An arginine on a loop of our target, a transcriptional repressor from Propionibacteriaceae, is a good place to get our bearings. Other arginines lie on the helices to either side of it, and beyond them are a hydrophobic patch and a serine-rich loop. Against this surface sits a minibinder of 63 residues. Every structure here is a prediction, and every effect on binding is computed from those structures rather than measured.

Here is the target: MSEVNDWVTRIRGAGLRATNPRLIVLEALAQRSHVSVEELVDIAKSYGKSVSLQSAYNVLTDLCHAGLVRSIELPHQPARYELDNGDNHHHAVCSSCAKIYDVSCAVGYTPCLTPAEDHGMQIKIADVFYRGVCVNCQECELDEVTS

And here is the starting binder: DAEALLRNYDDTHSDAYYDYLFRHYRRKGISEDEFDYIYAYEMSLAGSADDFKRIFLRLLRRA

Predicted complex (target, then binder):
């Protein structure tokens, strides 16, 4: 009851109406981060809610534009989504296994980096996307060398 | 009109369902702010398309 009221307040604060698919999507993302649209629909189903893939995709697009949700774009993979909690964190992705890790921003505010040239833009956000090799994949590389 | 909106339920048209109900509540003096909370609470009870239609018609009758 109060949780629904909290979502309504946030949705309205973003200039959107509190439609049922928007509530379903936000509730699902509250349960798990870094989820694809297909995973999100399955999560909603697990708590007794139905939302179509097309509606979930449309809602995610609107919520991303409104700043309530953040998308993580990966090459050759479905986009992944999470709530934007205003904590200005970033992401690291393993180039070998594609696992996504949350990385805290050292500064704690956005934009956390000032570019050398802004082209006259009012820069509002600095998203940092780290690419590297996770510990598990580094261990696999060591195993190949030592075997 | 309500029948036409519900005949082929399609959740990609969620704004249209919201708008239809809100127009009726607006005539009764309910602000959009108040309506958002009423609508969200009632629709939080819906799990299926059949639930949605039942709740939609209930809200329309109350308007």
């Amino acid at each position: 009851m109060s949780e629904v009221n909290d979502w309504v307040t946030r949705i309205r604060g973003a200039g959107l109406r509190a439609t049922n698919p928007r509530l379903i999507v936000l509730e699902a993302l509250a349960q798990r981060s870094h989820v694809s649209v297909e995973e999100l629909v399955d999560i909603a189903k697990s708590y007794g809610k139905s939302v179509s893939l097309q509606s979930a995709y449309n809602v995610l697009t609107d919520l991303c534009h409104a700043g309530l949700v953040r998308s993580i774009e990966l090459p050759h993979q479905p986009a992944r989504y999470e709530l934007d909690n205003g904590d200005n964190h970033h992401h690291a992705v393993c180039s070998s296994c594609a696992k996504i890790y949350d990385v805290s921003c050292a500064v704690g505010y956005t934009p956390c980096l000032t570019p050398a040239e802004d082209h006259g833009m009012q820069i509002k956000i600095a998203d940092v996307f780290y690419r590297g090799v996770c510990v598990n994949c580094q261990e696999c590389e060591l195993d190949e060398v030592t075997s | 009109d309500a029948e036409a909106l519900l005949r082929n339920y399609d959740d990609t048209h969620s704004d249209a369902y919201y708008d239809y109900l809100f127009r009726h509540y607006r005539r009764k003096g309910i602000s959009e702010d108040e309506f958002d909370y009423i609508y969200a609470y009632e629709m939080s009870l819906a799990g299926s398309a059949d639930d949605f239609k039942r709740i939609f018609l209930r809200l329309l009758r109350r308007a």

That loop arginine is the target's Arg17, and its companions are Arg12 and Arg22. The binder meets them with its second and third helices. Each edit is made to the binder, always on the best design so far.

We begin with Y37L, in the third helix, where the tyrosine rests against the target's Asn5 and Val8 and hydrogen-bonds to Thr9. Predicted binding is essentially unchanged. Leucine gives up the hydrogen bond but keeps the packing, which suggests that the bond adds little. We stay with the starting design.

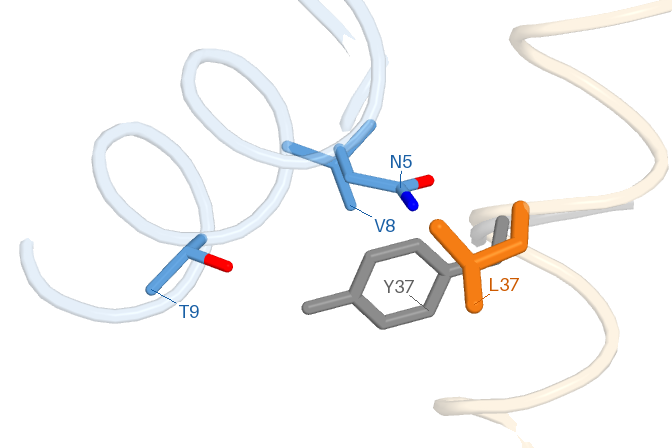
Y37L, with the old side chain in gray, the new one in orange, and the target's Asn5, Val8 and Thr9 in blue. Only one of the repeated predictions is pictured each time, with dashes for its possible hydrogen bonds; the description keeps to bonds found in a majority of the models.

Now take Y18E+D33Q. The binder's Tyr18, in the second helix, lies against the target's Arg17 and Thr19, while its Asp33, in the third, forms a salt bridge with the target's Arg12. By the model, this design is far less likely to bind. It has no reliable placement, so we cannot read new contacts. Losing the ring, the salt bridge or both could be responsible.

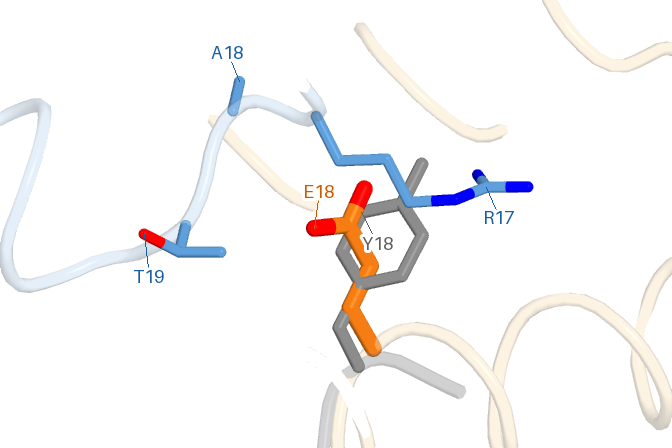
Y18E beside the target's Arg17, Ala18 and Thr19.

Y37L+A40W again replaces the tyrosine by the target's Asn5, Val8 and Thr9, and also changes a nearby alanine that grazes the target's Val4, Val8, Ala18 and Leu23. The pair is predicted to impair binding, and the binder's position becomes uncertain. Since Y37L alone is neutral, suspicion falls on the tryptophan, which is probably too bulky for the space.

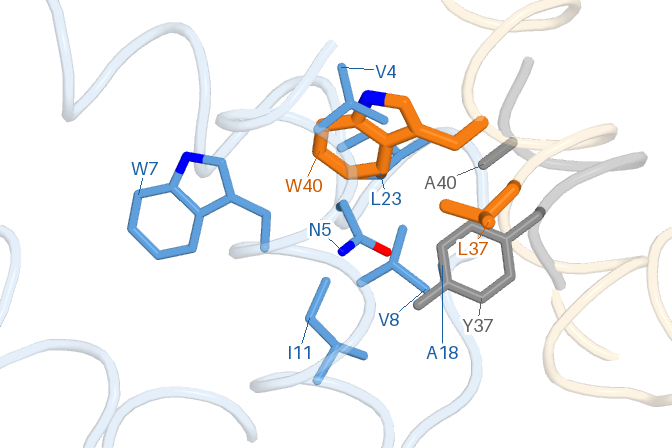
Y37L+A40W among target residues including Val4, Val8, Ala18 and Leu23.

What about D15W? This aspartate in the second helix makes a salt bridge with the target's Arg22. Predicted binding is sharply reduced. The model settles on no convincing complex, but a large neutral ring is plausibly a poor substitute for a small acid facing an arginine.

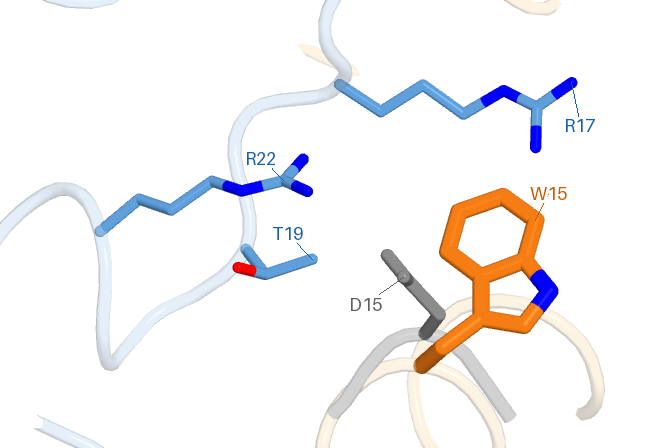
D15W with the target's Arg17, Thr19 and Arg22.

One turn along, D19Q replaces an aspartate that pairs with the target's Arg17. The edit is expected to hurt. There is no trustworthy arrangement to inspect, though the chemistry offers a reason: glutamine can hydrogen-bond, but it cannot balance the arginine's charge.

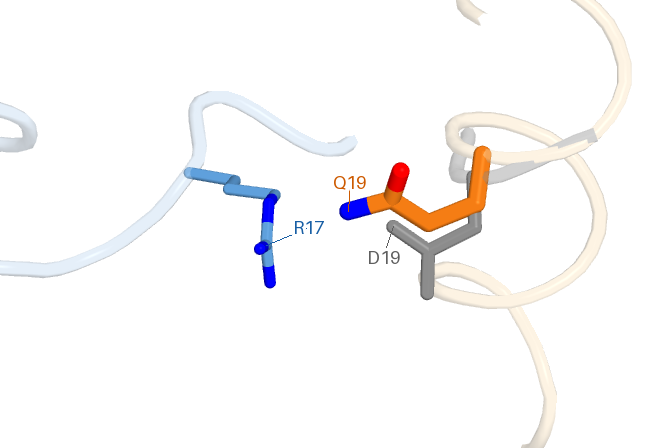
D19Q near the target's Arg17.

Next comes S14A+S44F. The binder's Ser14, in the second helix, touches the target's Thr19 and Pro21, and its Ser44, in the third, makes a backbone hydrogen bond to the target's Lys49. This design is predicted to bind more tightly. Those contacts survive, and the phenylalanine now nestles among the target's Val4, Leu23, Ile24, Glu27, Tyr47 and Lys49. Covering that largely hydrophobic patch is a likely source of the gain, although we cannot separate the two edits. Both are carried forward.

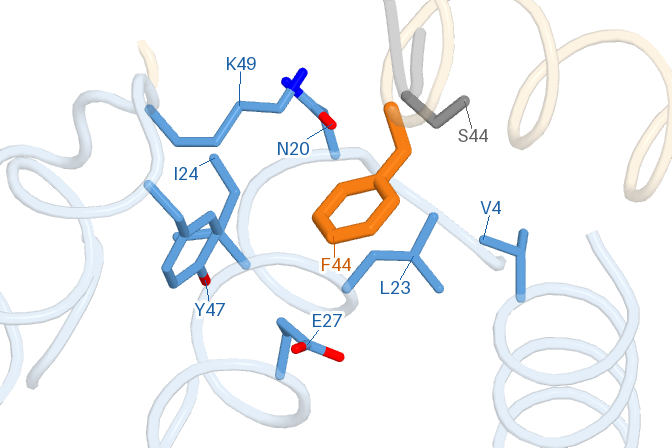
S44F amid target residues including Val4, Leu23, Ile24, Glu27, Tyr47 and Lys49.

D11Q takes us to a binder loop, where the aspartate hydrogen-bonds to the side chain and backbone of the target's Ser52 and also contacts Ser55. Predicted binding is reduced. Glutamine reaches the backbone of the target's Ser50 and Ser52 and touches Pro21, Val51 and Ser55, but loses the bond to the Ser52 side chain. The shorter aspartate seems to fit this loop more exactly.

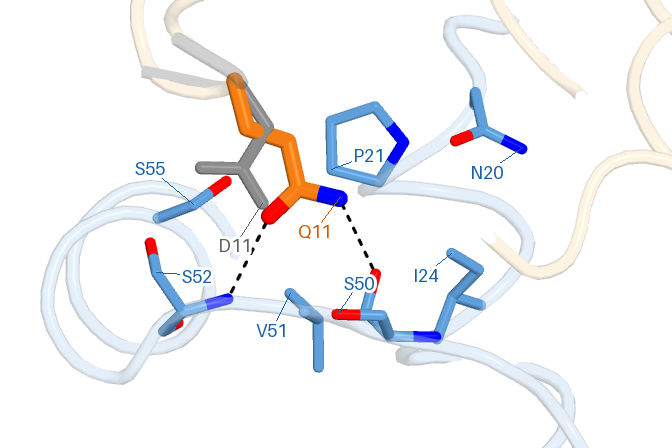
D11Q alongside the target's Pro21, Ser50, Val51, Ser52 and Ser55.

In the fourth helix, R62L changes an arginine with no persistent contact with the target. The design is predicted to bind about as well as before. Leucine makes no lasting contact either, as we might expect away from the interface, and the edit is not kept.

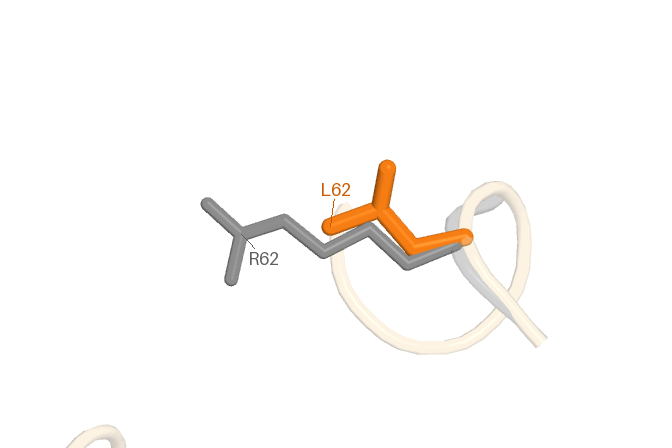
R62L, with no target residue close enough to be drawn.

With Y18R we return to the tyrosine lying against the target's Arg17 and Thr19. This design is predicted to bind more weakly. The new arginine still touches Arg17, but it loses Thr19 and brings positive charge close to the target's Arg12 and Arg17. Repulsion probably adds to the cost of removing the tyrosine.

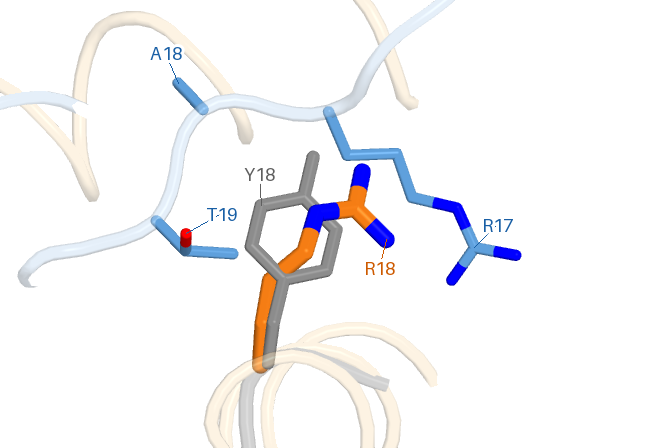
Y18R next to the target's Arg17, Ala18 and Thr19.

D11S+Y39R alters the loop aspartate that holds the target's Ser52 and Ser55, along with a third-helix tyrosine that skims the target's Ala18, Thr19 and Asn20. Together they are expected to hurt a great deal. No dependable complex emerges. Serine may be unable to reproduce the aspartate's hydrogen bonds, and arginine may be unwelcome on an already positive surface, but we cannot divide the blame.

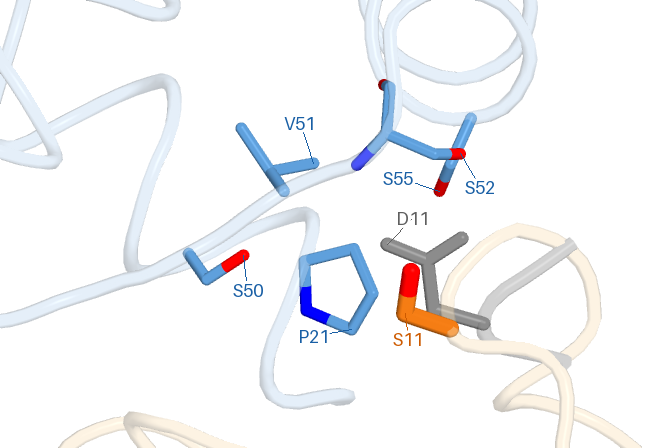
D11S, laid onto the earlier design's pose, with the target's Pro21, Ser50, Val51, Ser52 and Ser55.

A40G removes the methyl group that, in the best design so far, brushes the target's Val4, Val8 and Leu23. Predicted binding stays about level. Glycine remains in faint contact with those residues and with the target's Ala18, so being small may be all this position requires. We keep the alanine.

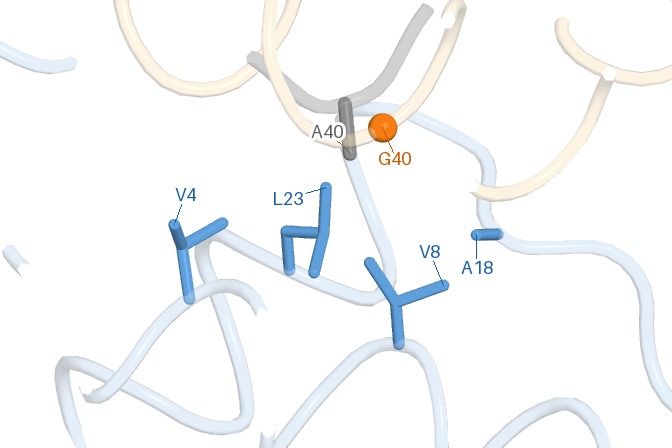
A40G facing the target's Val4, Val8, Ala18 and Leu23.

Now consider D15N. The aspartate currently leans on the target's Arg17 as well as pairing with Arg22. The edit is predicted to impair binding. Asparagine has only glancing contact with the target's Arg17, Thr19 and Arg22, and the salt bridge is gone. Because the two side chains are nearly the same size, this comparison points to the charge.

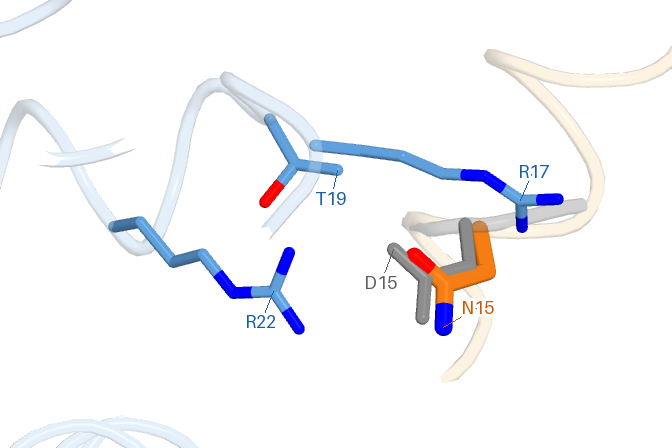
D15N beside the target's Arg17, Thr19 and Arg22.

D33Q+A49Y replaces an aspartate paired with the target's Arg12 and a fourth-helix alanine that touches the target's Ser50. The result is less likely to bind, by the model. Glutamine lies against Arg12 without a salt bridge, and the tyrosine finds no stable partner on the target. Each edit gives something up, so either could account for the decline.

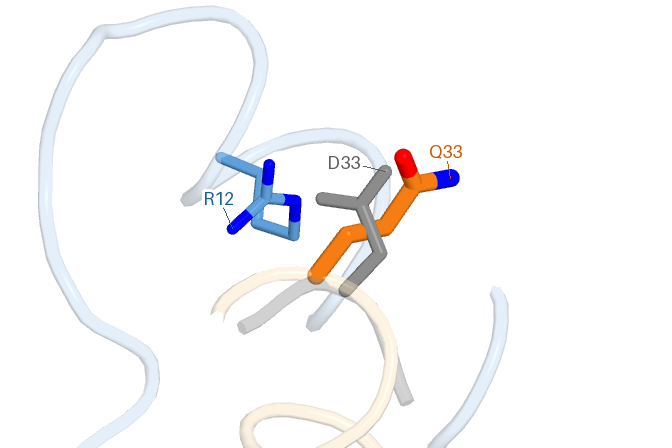
D33Q with the target's Arg12.

L21M changes a second-helix leucine that has no consistent contact with the target. Predicted binding is improved. Methionine has no such contact either. Elsewhere, the backbones of the binder's Ala46 and Gly47 regain hydrogen bonds to the target's Lys49 and Ser50, respectively, while some neighboring contacts drop away. A shift in the binder's own packing is possible, but the contacts do not really explain the gain. Met21 joins the best design so far.

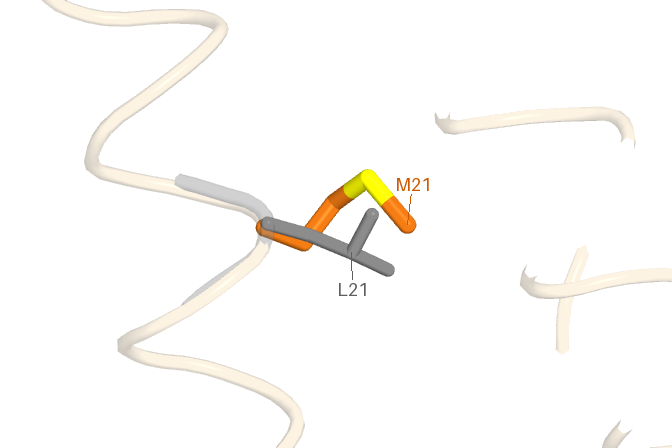
L21M, with no target residue near enough to appear.

Both edits in D36L+Y41L lie in the third helix. The aspartate forms a salt bridge with the target's Arg12 and a hydrogen bond to the backbone of Ala18, and the tyrosine touches the target's Met1. We get a design predicted to bind more weakly. The binder's Leu36 merely rests on Arg12, and its Leu41 meets the target's Val4. Losing the aspartate's polar bonds is a plausible cause, though neither edit is tested alone.

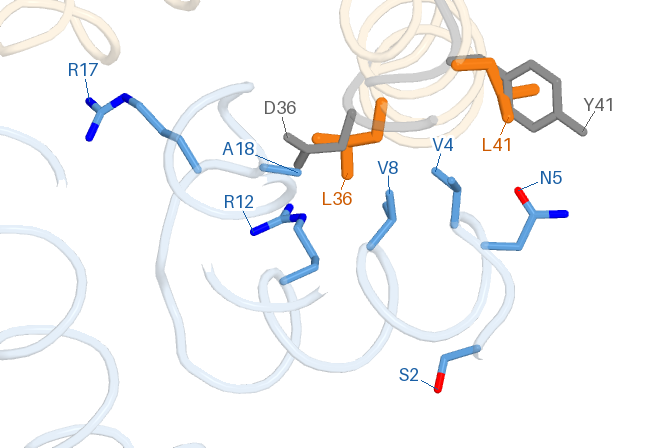
D36L+Y41L with target residues including Val4, Arg12 and Ala18.

Here is Y18E by itself, replacing the ring that sits against the target's Arg17 and Thr19. It is predicted to impair binding severely. The glutamate does form a salt bridge with Arg17, but contact with Thr19 disappears, and the binder's Asp36 loses its hold on the target's Ala18. Apparently a matching charge cannot make up for the tyrosine's fit. This edit may also have been enough to undermine Y18E+D33Q.

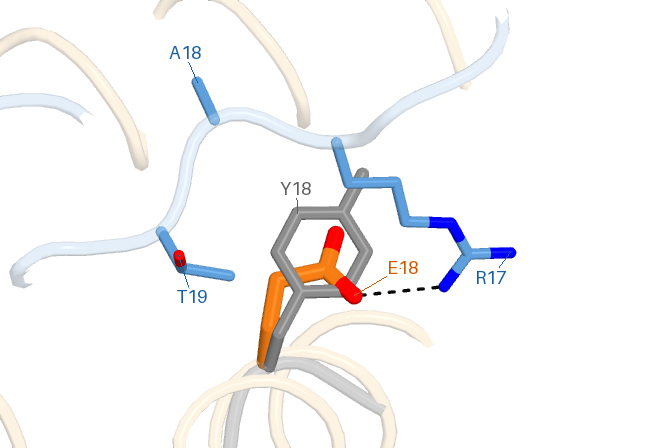
Y18E shown with the target's Arg17, Ala18 and Thr19.

Y18F takes just the hydroxyl from that same tyrosine by the target's Arg17 and Thr19. Predicted binding is reduced. Phenylalanine keeps the contact with Arg17 but not with Thr19. Glutamate, arginine and phenylalanine all lose that threonine, which suggests that it takes the whole tyrosine to span this part of the loop.

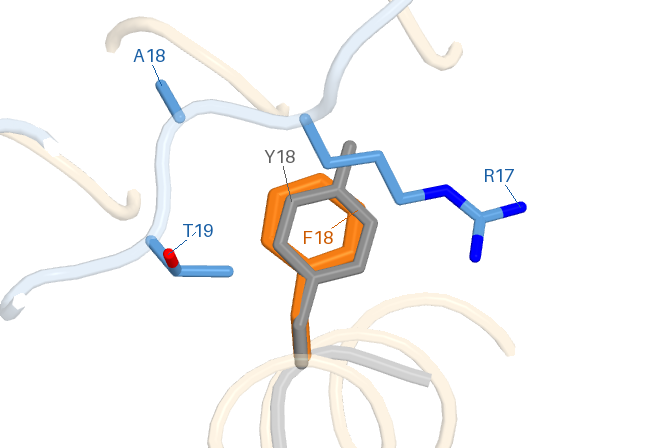
Y18F near the target's Arg17, Ala18 and Thr19.

In D15S+F52H, we change the aspartate paired with the target's Arg22 and a fourth-helix phenylalanine that only just reaches the target's Asn20. By the model, binding becomes much less likely. Serine makes no salt bridge and merely grazes the target's Thr19, while histidine stays at the fringe of Asn20. The lost charge fits the other edits at binder position 15, though the histidine might also disturb the binder's own packing.

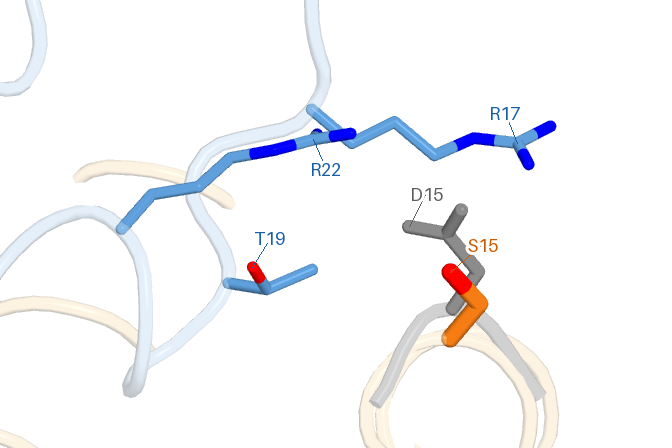
D15S with the target's Arg17, Thr19 and Arg22.

S48D sits in the loop after the third helix, where the serine makes no regular contact with the target. The edit is expected to help. Aspartate only brushes the target's Ser50, too little to explain the result, although attraction to the target's nearby Lys49 is conceivable. We keep it.

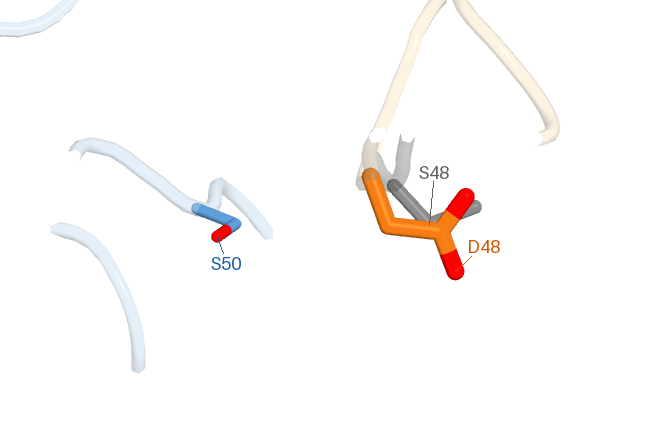
S48D beside the target's Ser50.

That makes S14A+L21M+S44F+S48D the best design overall. Its interface is modelled with confidence, and it is predicted to bind far more tightly than the starting design.

Here is its sequence: DAEALLRNYDDTHADAYYDYMFRHYRRKGISEDEFDYIYAYEMFLAGDADDFKRIFLRLLRRA

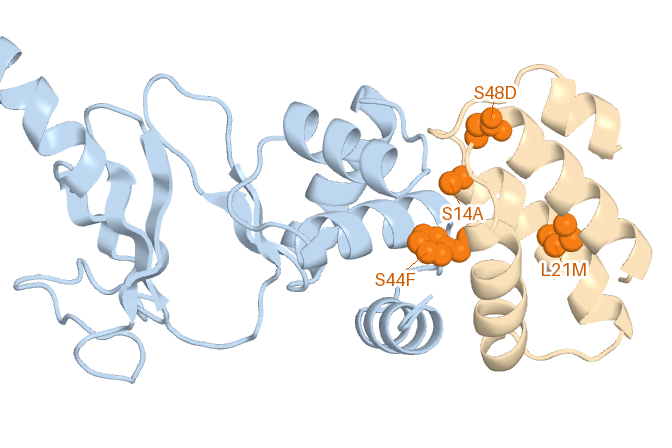
The whole final complex, with the target in pale blue, the binder in pale orange, and the side chains changed by S14A+L21M+S44F+S48D as orange spheres.

So what does this target want from a binder? The predictions favor acids facing its arginines: the binder's Asp15 and Asp19 toward the target's Arg22 and Arg17, and, on the less direct evidence of paired edits, the binder's Asp33 and Asp36 toward the target's Arg12. Among those acids they favor a tyrosine at binder position 18, lying across the target's Arg17 and Thr19. At position 11 they prefer an aspartate that hydrogen-bonds to the target's Ser52.

They also favor phenylalanine at binder position 44, over the hydrophobic patch, together with alanine at 14. Position 40 is best kept small, while 37 accepts leucine as well as tyrosine. Methionine at 21 and aspartate at 48 are expected to help, for reasons the contacts leave open.

The things to avoid, by these predictions, are neutralizing the interface aspartates, bringing positive charge up to the target's arginines, crowding position 40, and trading away the binder's Tyr18, even for a new salt bridge.